# A nanobody against a phage helix-turn-helix protein

The target is a helix-turn-helix DNA binding domain protein from unclassified Caudoviricetes.

Target sequence: MATVTTKKNMVMLTNITEADRDVLSILALKGRLGYAIRIGRTDGMALAKARQLAEKYNWPEGMKTMKQAERFVLACHAAWKSE

Starting nanobody, numbered sequentially rather than by an antibody scheme: QVQLQESGGGLVQAGGSLRLSCAVSGSSVIGYTVDWYRQAPGKQRELVASLNFAGATNYADSVKGRFTITRDNAKNTVYLQMNSLKPEDTAVYYCHARRAFGSFGSGRYEYWGQGTQVTVSS

Predicted starting complex, target first:
């Protein structure tokens, strides 16, 4: 039987945790940073948000440049997907 | 299913060293923060060392400078190198893994190993 937590799944989706919100941020930042880098521009808001998350997760590398921020976001994405 | 298997415990004289291993199966270790806890008889379980997905470490004051937590991604294993062991380090050591990121309410959030005994004789 497919898990009939459809209502539970819908409820869980509407009860998004802080950790779940971080995943949504990582996905959005991955797209924004990737695009900005491809067109050779700085996305200051994405960079600032990436830095906030990096500080929260105690990222040990630099977060000065767009490419550094992208490295962090890609590491988060890889860790999340590995689960 | 994620499973954690500790090994490397045993009997050692004070001043000696041991390396504990926590082998992770059923998922990649890179998706987890892995901790070592210990519990001595009659005491509450305490956090000893922590290694988050990014490689950042944290240690209890009582073990700083003596214990080192590391990860080998290729072997999907986390280690606790314990140097300069003291009788007060005698305890059952538990490996603990918790998801680094949210699962949107899906699956288990954390896992415990069964523990490995470390006994330090004076």
């Amino acid at each position: 039987m497919a898990t009939v937590t459809t209502k539970k799944n819908m409820v869980m989706l509407t009860n998004i945790t802080e950790a779940d919100r971080d995943v949504l941020s990582i996905l959005a930042l991955k797209g924004r940073l990737g695009y900005a880098i491809r067109i050779g521009r700085t996305d200051g808001m994405a960079l600032a948000k990436a830095r906030q998350l990096a500080e929260k997760y105690n990222w040990p590398e630099g977060m000065k440049t767009m490419k550094q921020a992208e490295r962090f976001v890609l590491a988060c994405h890889a860790a999340w997907k590995s689960e | 299913q994620v499973q954690l298997q500790e090994s490397g415990g045993g009997l050692v004289q004070a001043g000696g060293s041991l390396r504990l291993s926590c082998a992770v199966s059923g998922s990649s270790v890179i998706g987890y923060t892995v901790d070592w806890y210990r519990q001595a008889p009659g005491k509450q379980r305490e956090l000893v060392a922590s290694l988050n997905f990014a490689g950042a470490t944290n240690y209890a004051d009582s073990v700083k400078g003596r214990f080192t937590i590391t990860r080998d991604n290729a072997k999907n294993t986390v280690y606790l190198q314990m140097n300069s062991l003291k009788p007060e380090d005698t305890a059952v050591y538990y490996c603990h893994a918790r998801r680094a990121f949210g699962s949107f309410g899906s699956g288990r959030y954390e896992y415990w190993g069964q523990g490995t005994q470390v006994t330090v004789s004076s």

Binding has not been measured, and every structure and outcome here comes from a prediction model.

## CDR3 and the neighboring loops

Q: Is the Y32R, F101V variant predicted to lose affinity for the target?

A: Yes, heavily. In the starting design, CDR3's Phe101 lies against target Val23, Tyr57, Cys76, Ala79 and Trp80, while CDR1's Tyr32 grazes target Glu83. The variant has no reliable pose. Valine probably cannot fill the ring's hydrophobic site, but the two effects cannot be separated.

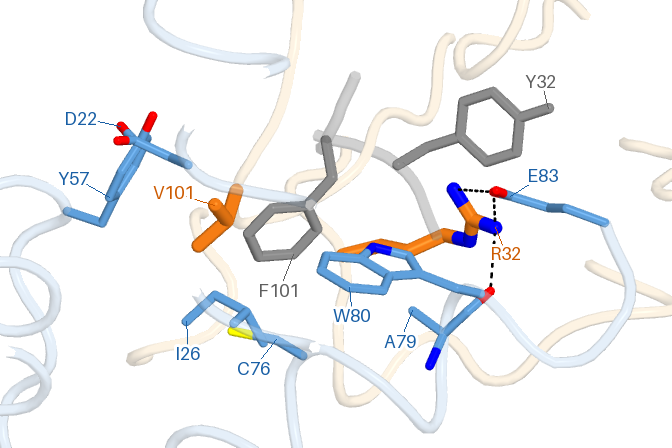
F101V and Y32R near target Tyr57, Trp80 and Glu83, with old side chains gray, new ones orange and target residues blue. Dashes in these pictures mark polar contacts in a single prediction; the text follows the consensus of the predictions, so the two can differ.

Q: Is my colleague right that G105Y should bind more poorly than the current lead?

A: Yes, the prediction is far poorer. Gly105 in CDR3 only brushes target Asp20, yet tyrosine leaves the model unsure where the binder sits. The loop may need glycine's flexibility or small size.

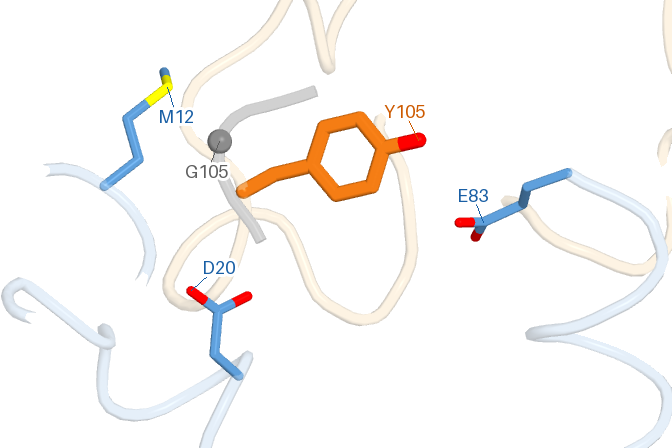
G105Y overlaid on the earlier pose, near target Met12, Asp20 and Glu83.

Q: Is the nanobody a worse binder after A54R, according to the model?

A: Yes, it is worse. Ala54 in CDR2 rests on target Trp59. The variant docks differently, with Arg54 forming a salt bridge to target Asp20 and touching Val23 and Trp80. The new charge pair apparently does not make up for the original fit.

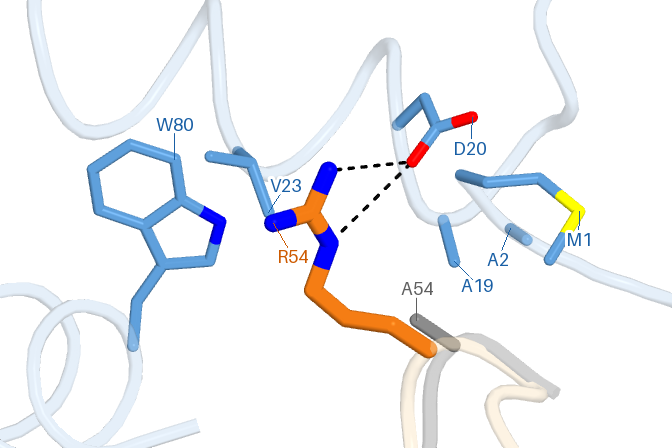
A54R near target Asp20, Val23 and Trp80, with the old binder overlaid on the new pose.

Q: Does R99T cost predicted affinity?

A: Yes, a great deal. Arg99 in CDR3 lies against target Glu83 and forms a salt bridge with it. Short, neutral threonine probably cannot replace that reach or charge, and no dependable complex emerges.

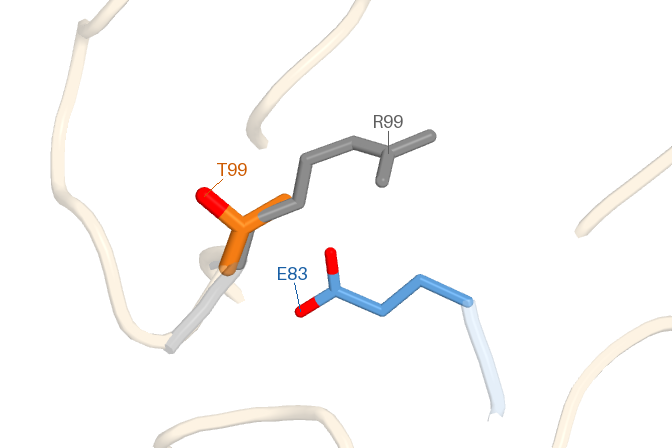
R99T overlaid on the earlier pose, beside target Glu83.

## CDR2 and the CDR1 edge

Q: A colleague expects A54Y to weaken binding. Does the model agree?

A: Yes, it predicts much weaker binding. Ala54's contact with target Trp59 gives way to an uncertain pose. Tyrosine could in principle stack on tryptophan, but like arginine it may be too large here.

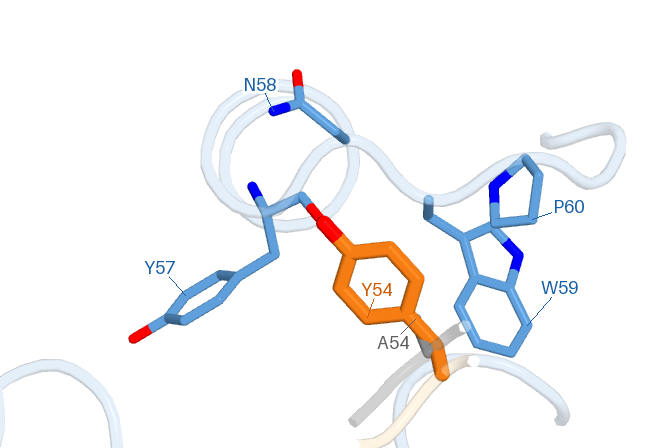
A54Y near target Tyr57, Asn58, Trp59 and Pro60.

Q: Is the modelled binder worse after F53I?

A: Yes, far worse. Phe53 in CDR2 covers target Tyr57, Cys76 and Ala79, and with isoleucine no convincing pose is found. Both side chains are hydrophobic, so the flat ring's shape seems to matter.

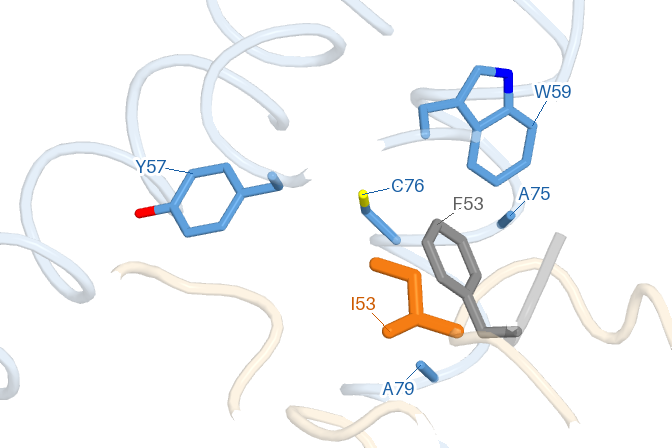
F53I near target Tyr57, Cys76 and Ala79.

Q: Does the I30S variant lose predicted affinity?

A: No, it stays about level. Ile30 in CDR1 leans on target Ser82, which serine only skims. Elsewhere, the backbones of binder Phe101 and Gly102 gain hydrogen bonds to target Glu83 and Ala19, respectively, perhaps compensating. The starting design remains the current lead.

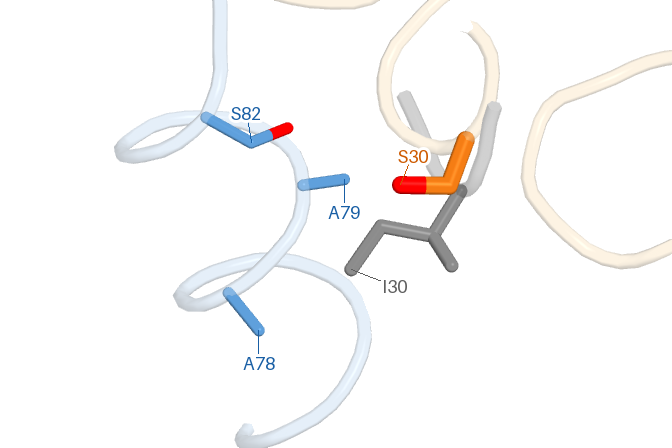
I30S near target Ala78, Ala79 and Ser82.

Q: Is it true, as my colleague thinks, that S28G with F53Y is predicted to bind more poorly?

A: Yes, much more poorly, with no trustworthy pose. Ser28 in CDR1 has only a faint contact with target Ser82. Tyrosine at 53 may push a hydroxyl into the largely nonpolar patch of target Tyr57, Cys76 and Ala79, though the glycine could also contribute.

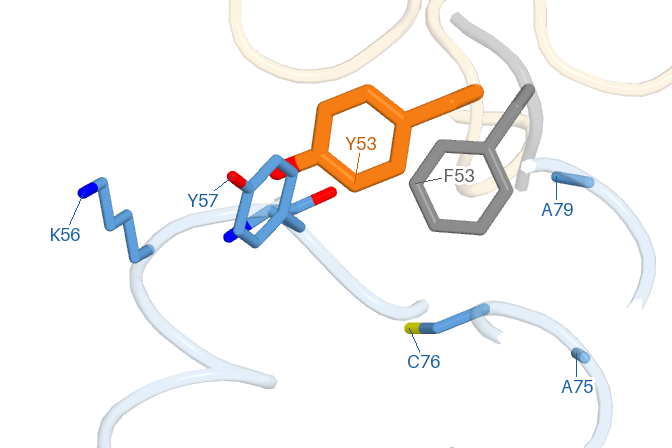
F53Y overlaid on the earlier pose, near target Tyr57, Cys76 and Ala79.

Q: Do A56S and A100S together make a worse binder in the model?

A: No, a better one, and this variant becomes the current lead. In CDR2, Ser56 keeps alanine's contact with target Asn58 and adds a hydrogen bond to its backbone. In CDR3, Ser100 just grazes target Tyr57, as alanine does, while Phe101 loses contact with target Val23. The new bond is a plausible cause, but neither change is tested alone.

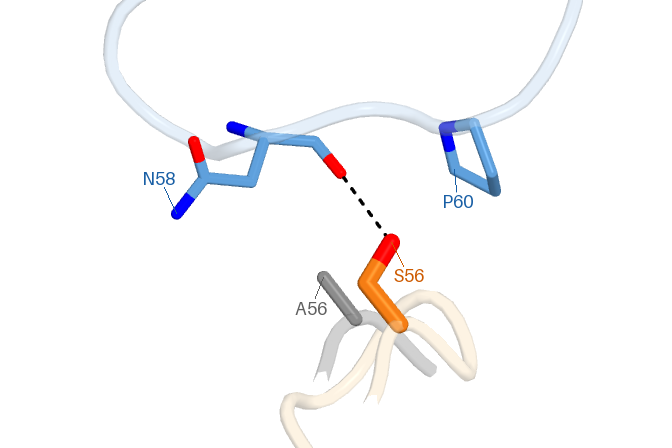
A56S near target Asn58 and Pro60.

Q: Is affinity expected to fall with A54G?

A: Yes, sharply. Removing the methyl group that meets target Trp59 leaves the docking uncertain, and glycine may also loosen CDR2. With larger residues faring badly too, alanine appears well sized for this spot.

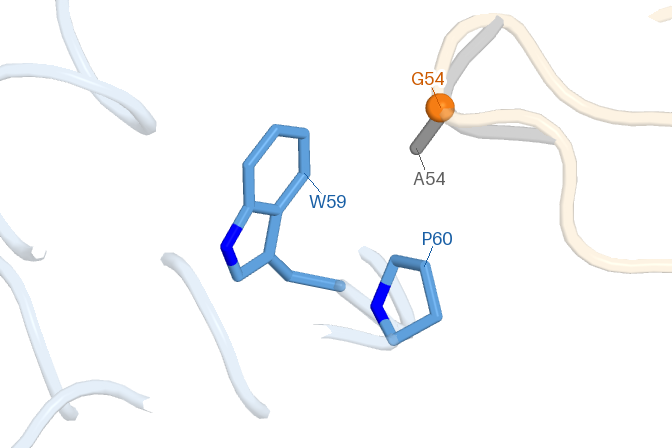
A54G overlaid on the earlier pose, near target Trp59 and Pro60.

Q: My colleague suspects Y32H binds more poorly than the current lead. What is the prediction?

A: It supports your colleague, by a wide margin. Binder Tyr32 now rests against target Glu83, and histidine gives no reliable pose. Its smaller, more polar ring may not supply the same packing.

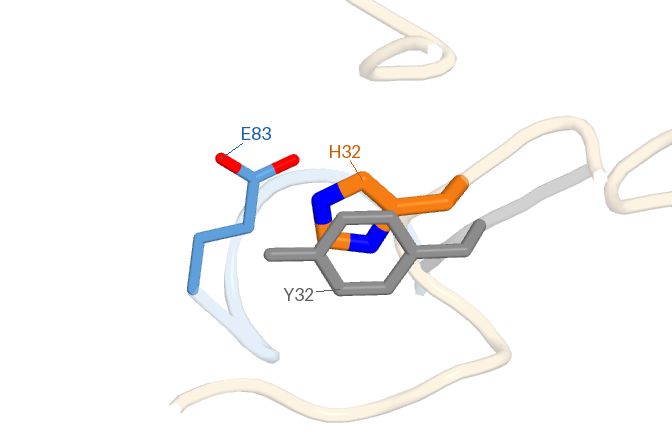
Y32H beside target Glu83.

Q: Is the current lead, with its two added serines, predicted to be a worse binder after I30S?

A: No, it binds better in the model, and the change is kept. Binder Ile30 here only brushes target Ala79 and Ser82, and Ser30 retains a light touch on Ser82. These contacts do not explain the gain. The same change is neutral in the starting design, so its value seems to depend on context.

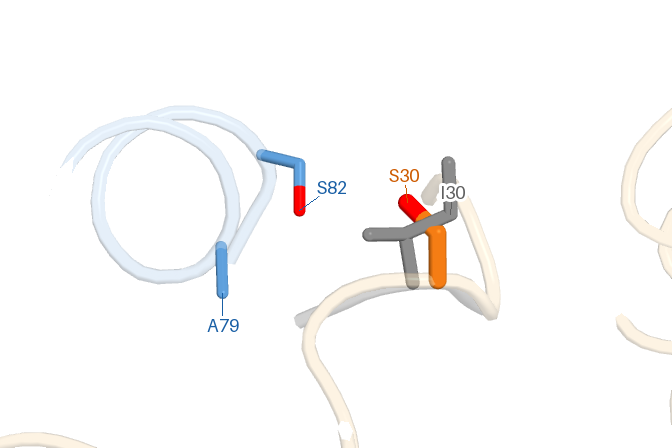
I30S near target Ala79 and Ser82.

## The tip of CDR3 and its surroundings

Q: Does the G102M variant lose affinity in the prediction?

A: Yes, severely. Binder Gly102 hydrogen-bonds to target Trp80 through its backbone. With methionine the model cannot place the binder convincingly, suggesting that so close an approach leaves little room for a side chain.

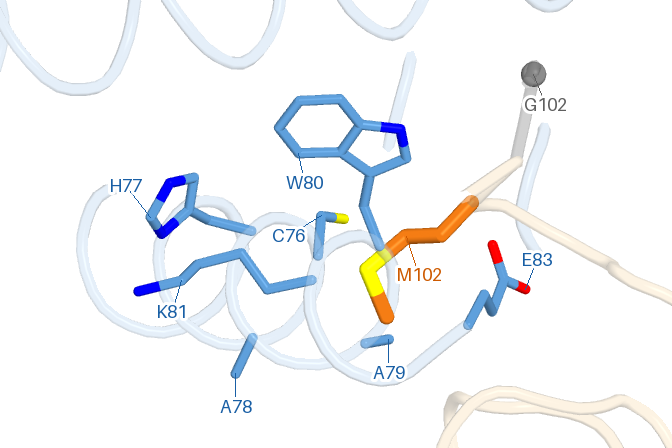
G102M overlaid on the earlier pose, near target Cys76, Trp80 and Glu83.

Q: Would you side with a colleague who expects poorer binding from G31W with F104L?

A: Yes, predicted binding is far poorer, with no settled pose. Binder Gly31 makes a backbone hydrogen bond to target Ser82. Binder Phe104 makes one to target Asp20 and lies across Asp20, Val23, Leu24 and Trp80. Crowding by tryptophan, loss of the phenyl ring, or both could be responsible.

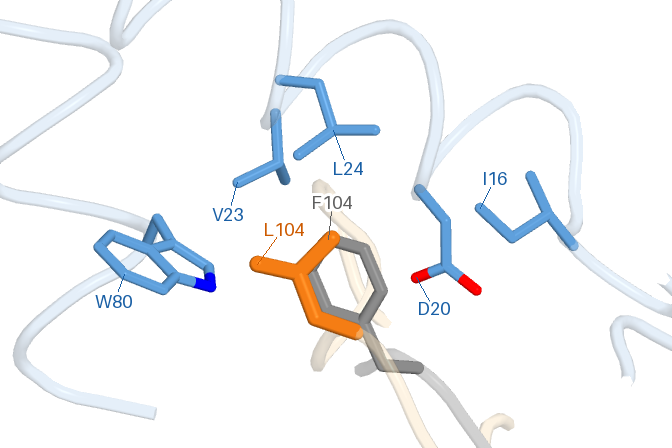
F104L near target Asp20, Val23, Leu24 and Trp80.

Q: Is the computed binder worse after Y32N and F104L?

A: Yes, far worse. Binder Asn32 loses tyrosine's hold on target Glu83 and finds no stable partner. Leu104 keeps the backbone bond to target Asp20 and most of the packing, but misses Leu24. Both changes shrink the interface, and either may account for the drop.

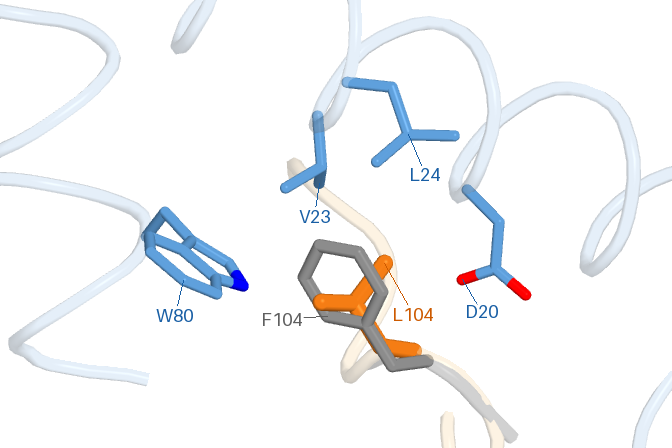
F104L near target Asp20, Val23, Leu24 and Trp80, with the old binder overlaid on the new pose.

Q: Do R99N and F104N reduce predicted affinity?

A: Yes, greatly, and no credible pose remains. Asparagine at 99 lacks the charge for a salt bridge with target Glu83, and at 104 it offers a polar amide to target Val23 and Leu24. Both look unsuitable, though their shares of the loss are unknown.

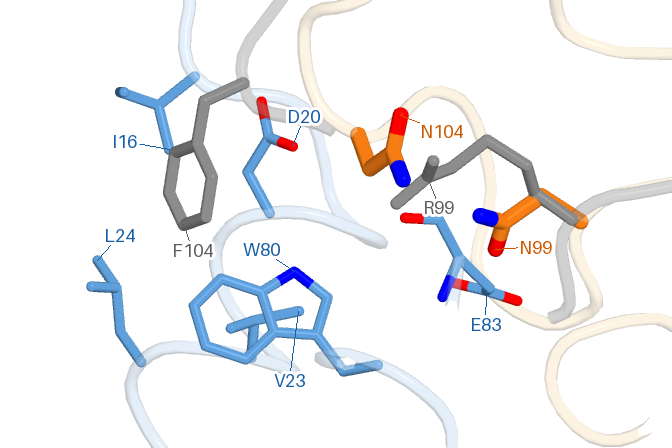
R99N and F104N overlaid on the earlier pose, near target Asp20, Val23, Leu24 and Glu83.

Q: My colleague thinks S103H should bind more poorly than the current lead. Is that so?

A: No, it is predicted to bind more strongly, and it is kept. Binder His103 preserves serine's backbone bond to target Asp20, while adding packing on Trp80 and Glu83 and a hydrogen bond to Glu83. Binder Arg99 trades its salt bridge for a bond to Glu83's backbone, and Gly31 loses its bond to target Ser82. A ring that can both pack and hydrogen-bond seems to outweigh these losses.

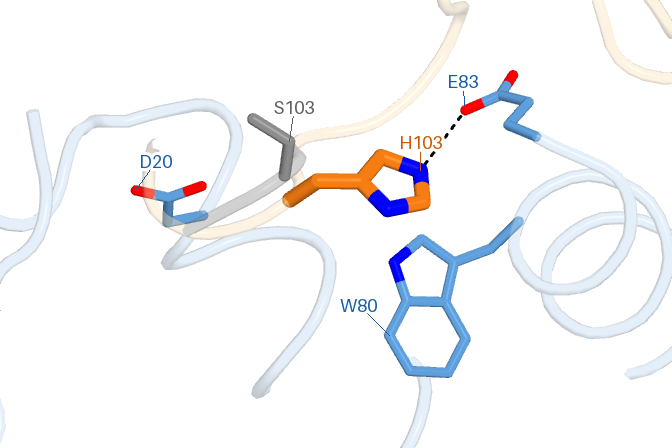
S103H near target Asp20, Trp80 and Glu83.

## The whole interface

The best design carries I30S, A56S, A100S and S103H. It is predicted to bind far better than the start, with a confidently modelled interface.

Final sequence: QVQLQESGGGLVQAGGSLRLSCAVSGSSVSGYTVDWYRQAPGKQRELVASLNFAGSTNYADSVKGRFTITRDNAKNTVYLQMNSLKPEDTAVYYCHARRSFGHFGSGRYEYWGQGTQVTVSS

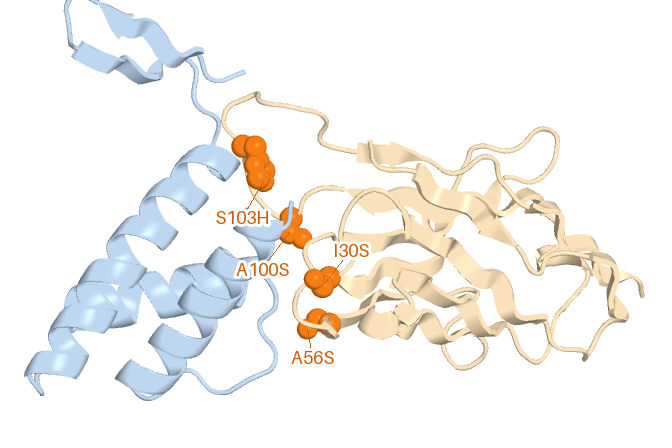
The final complex, with the target pale blue, the binder pale orange and the changed side chains as orange spheres.

The predictions favor an aromatic core from the binder. Phe53 and Phe101 share the helical surface at target Tyr57, Cys76 and Ala79, with Phe101 also reaching Ile26 and Trp80, while Phe104 covers target Val23 and Leu24. Only at position 53 is the ring's importance tested alone.

Around this core, they favor binder Tyr32, Arg99 and His103 against target Glu83, and CDR3 backbone bonds to target Asp20, Trp80 and Glu83. Alanine at binder position 54 suits target Trp59, and glycines are preferred at 102 and 105. Serine is favored at 30 in the later background, and at 56 and 100 as a pair, with Ser56 bonding to target Asn58.

The predictions argue against replacing the binder's interface phenylalanines or Tyr32, shortening Arg99, adding bulk at 102 or 105, and making position 54 either larger or smaller.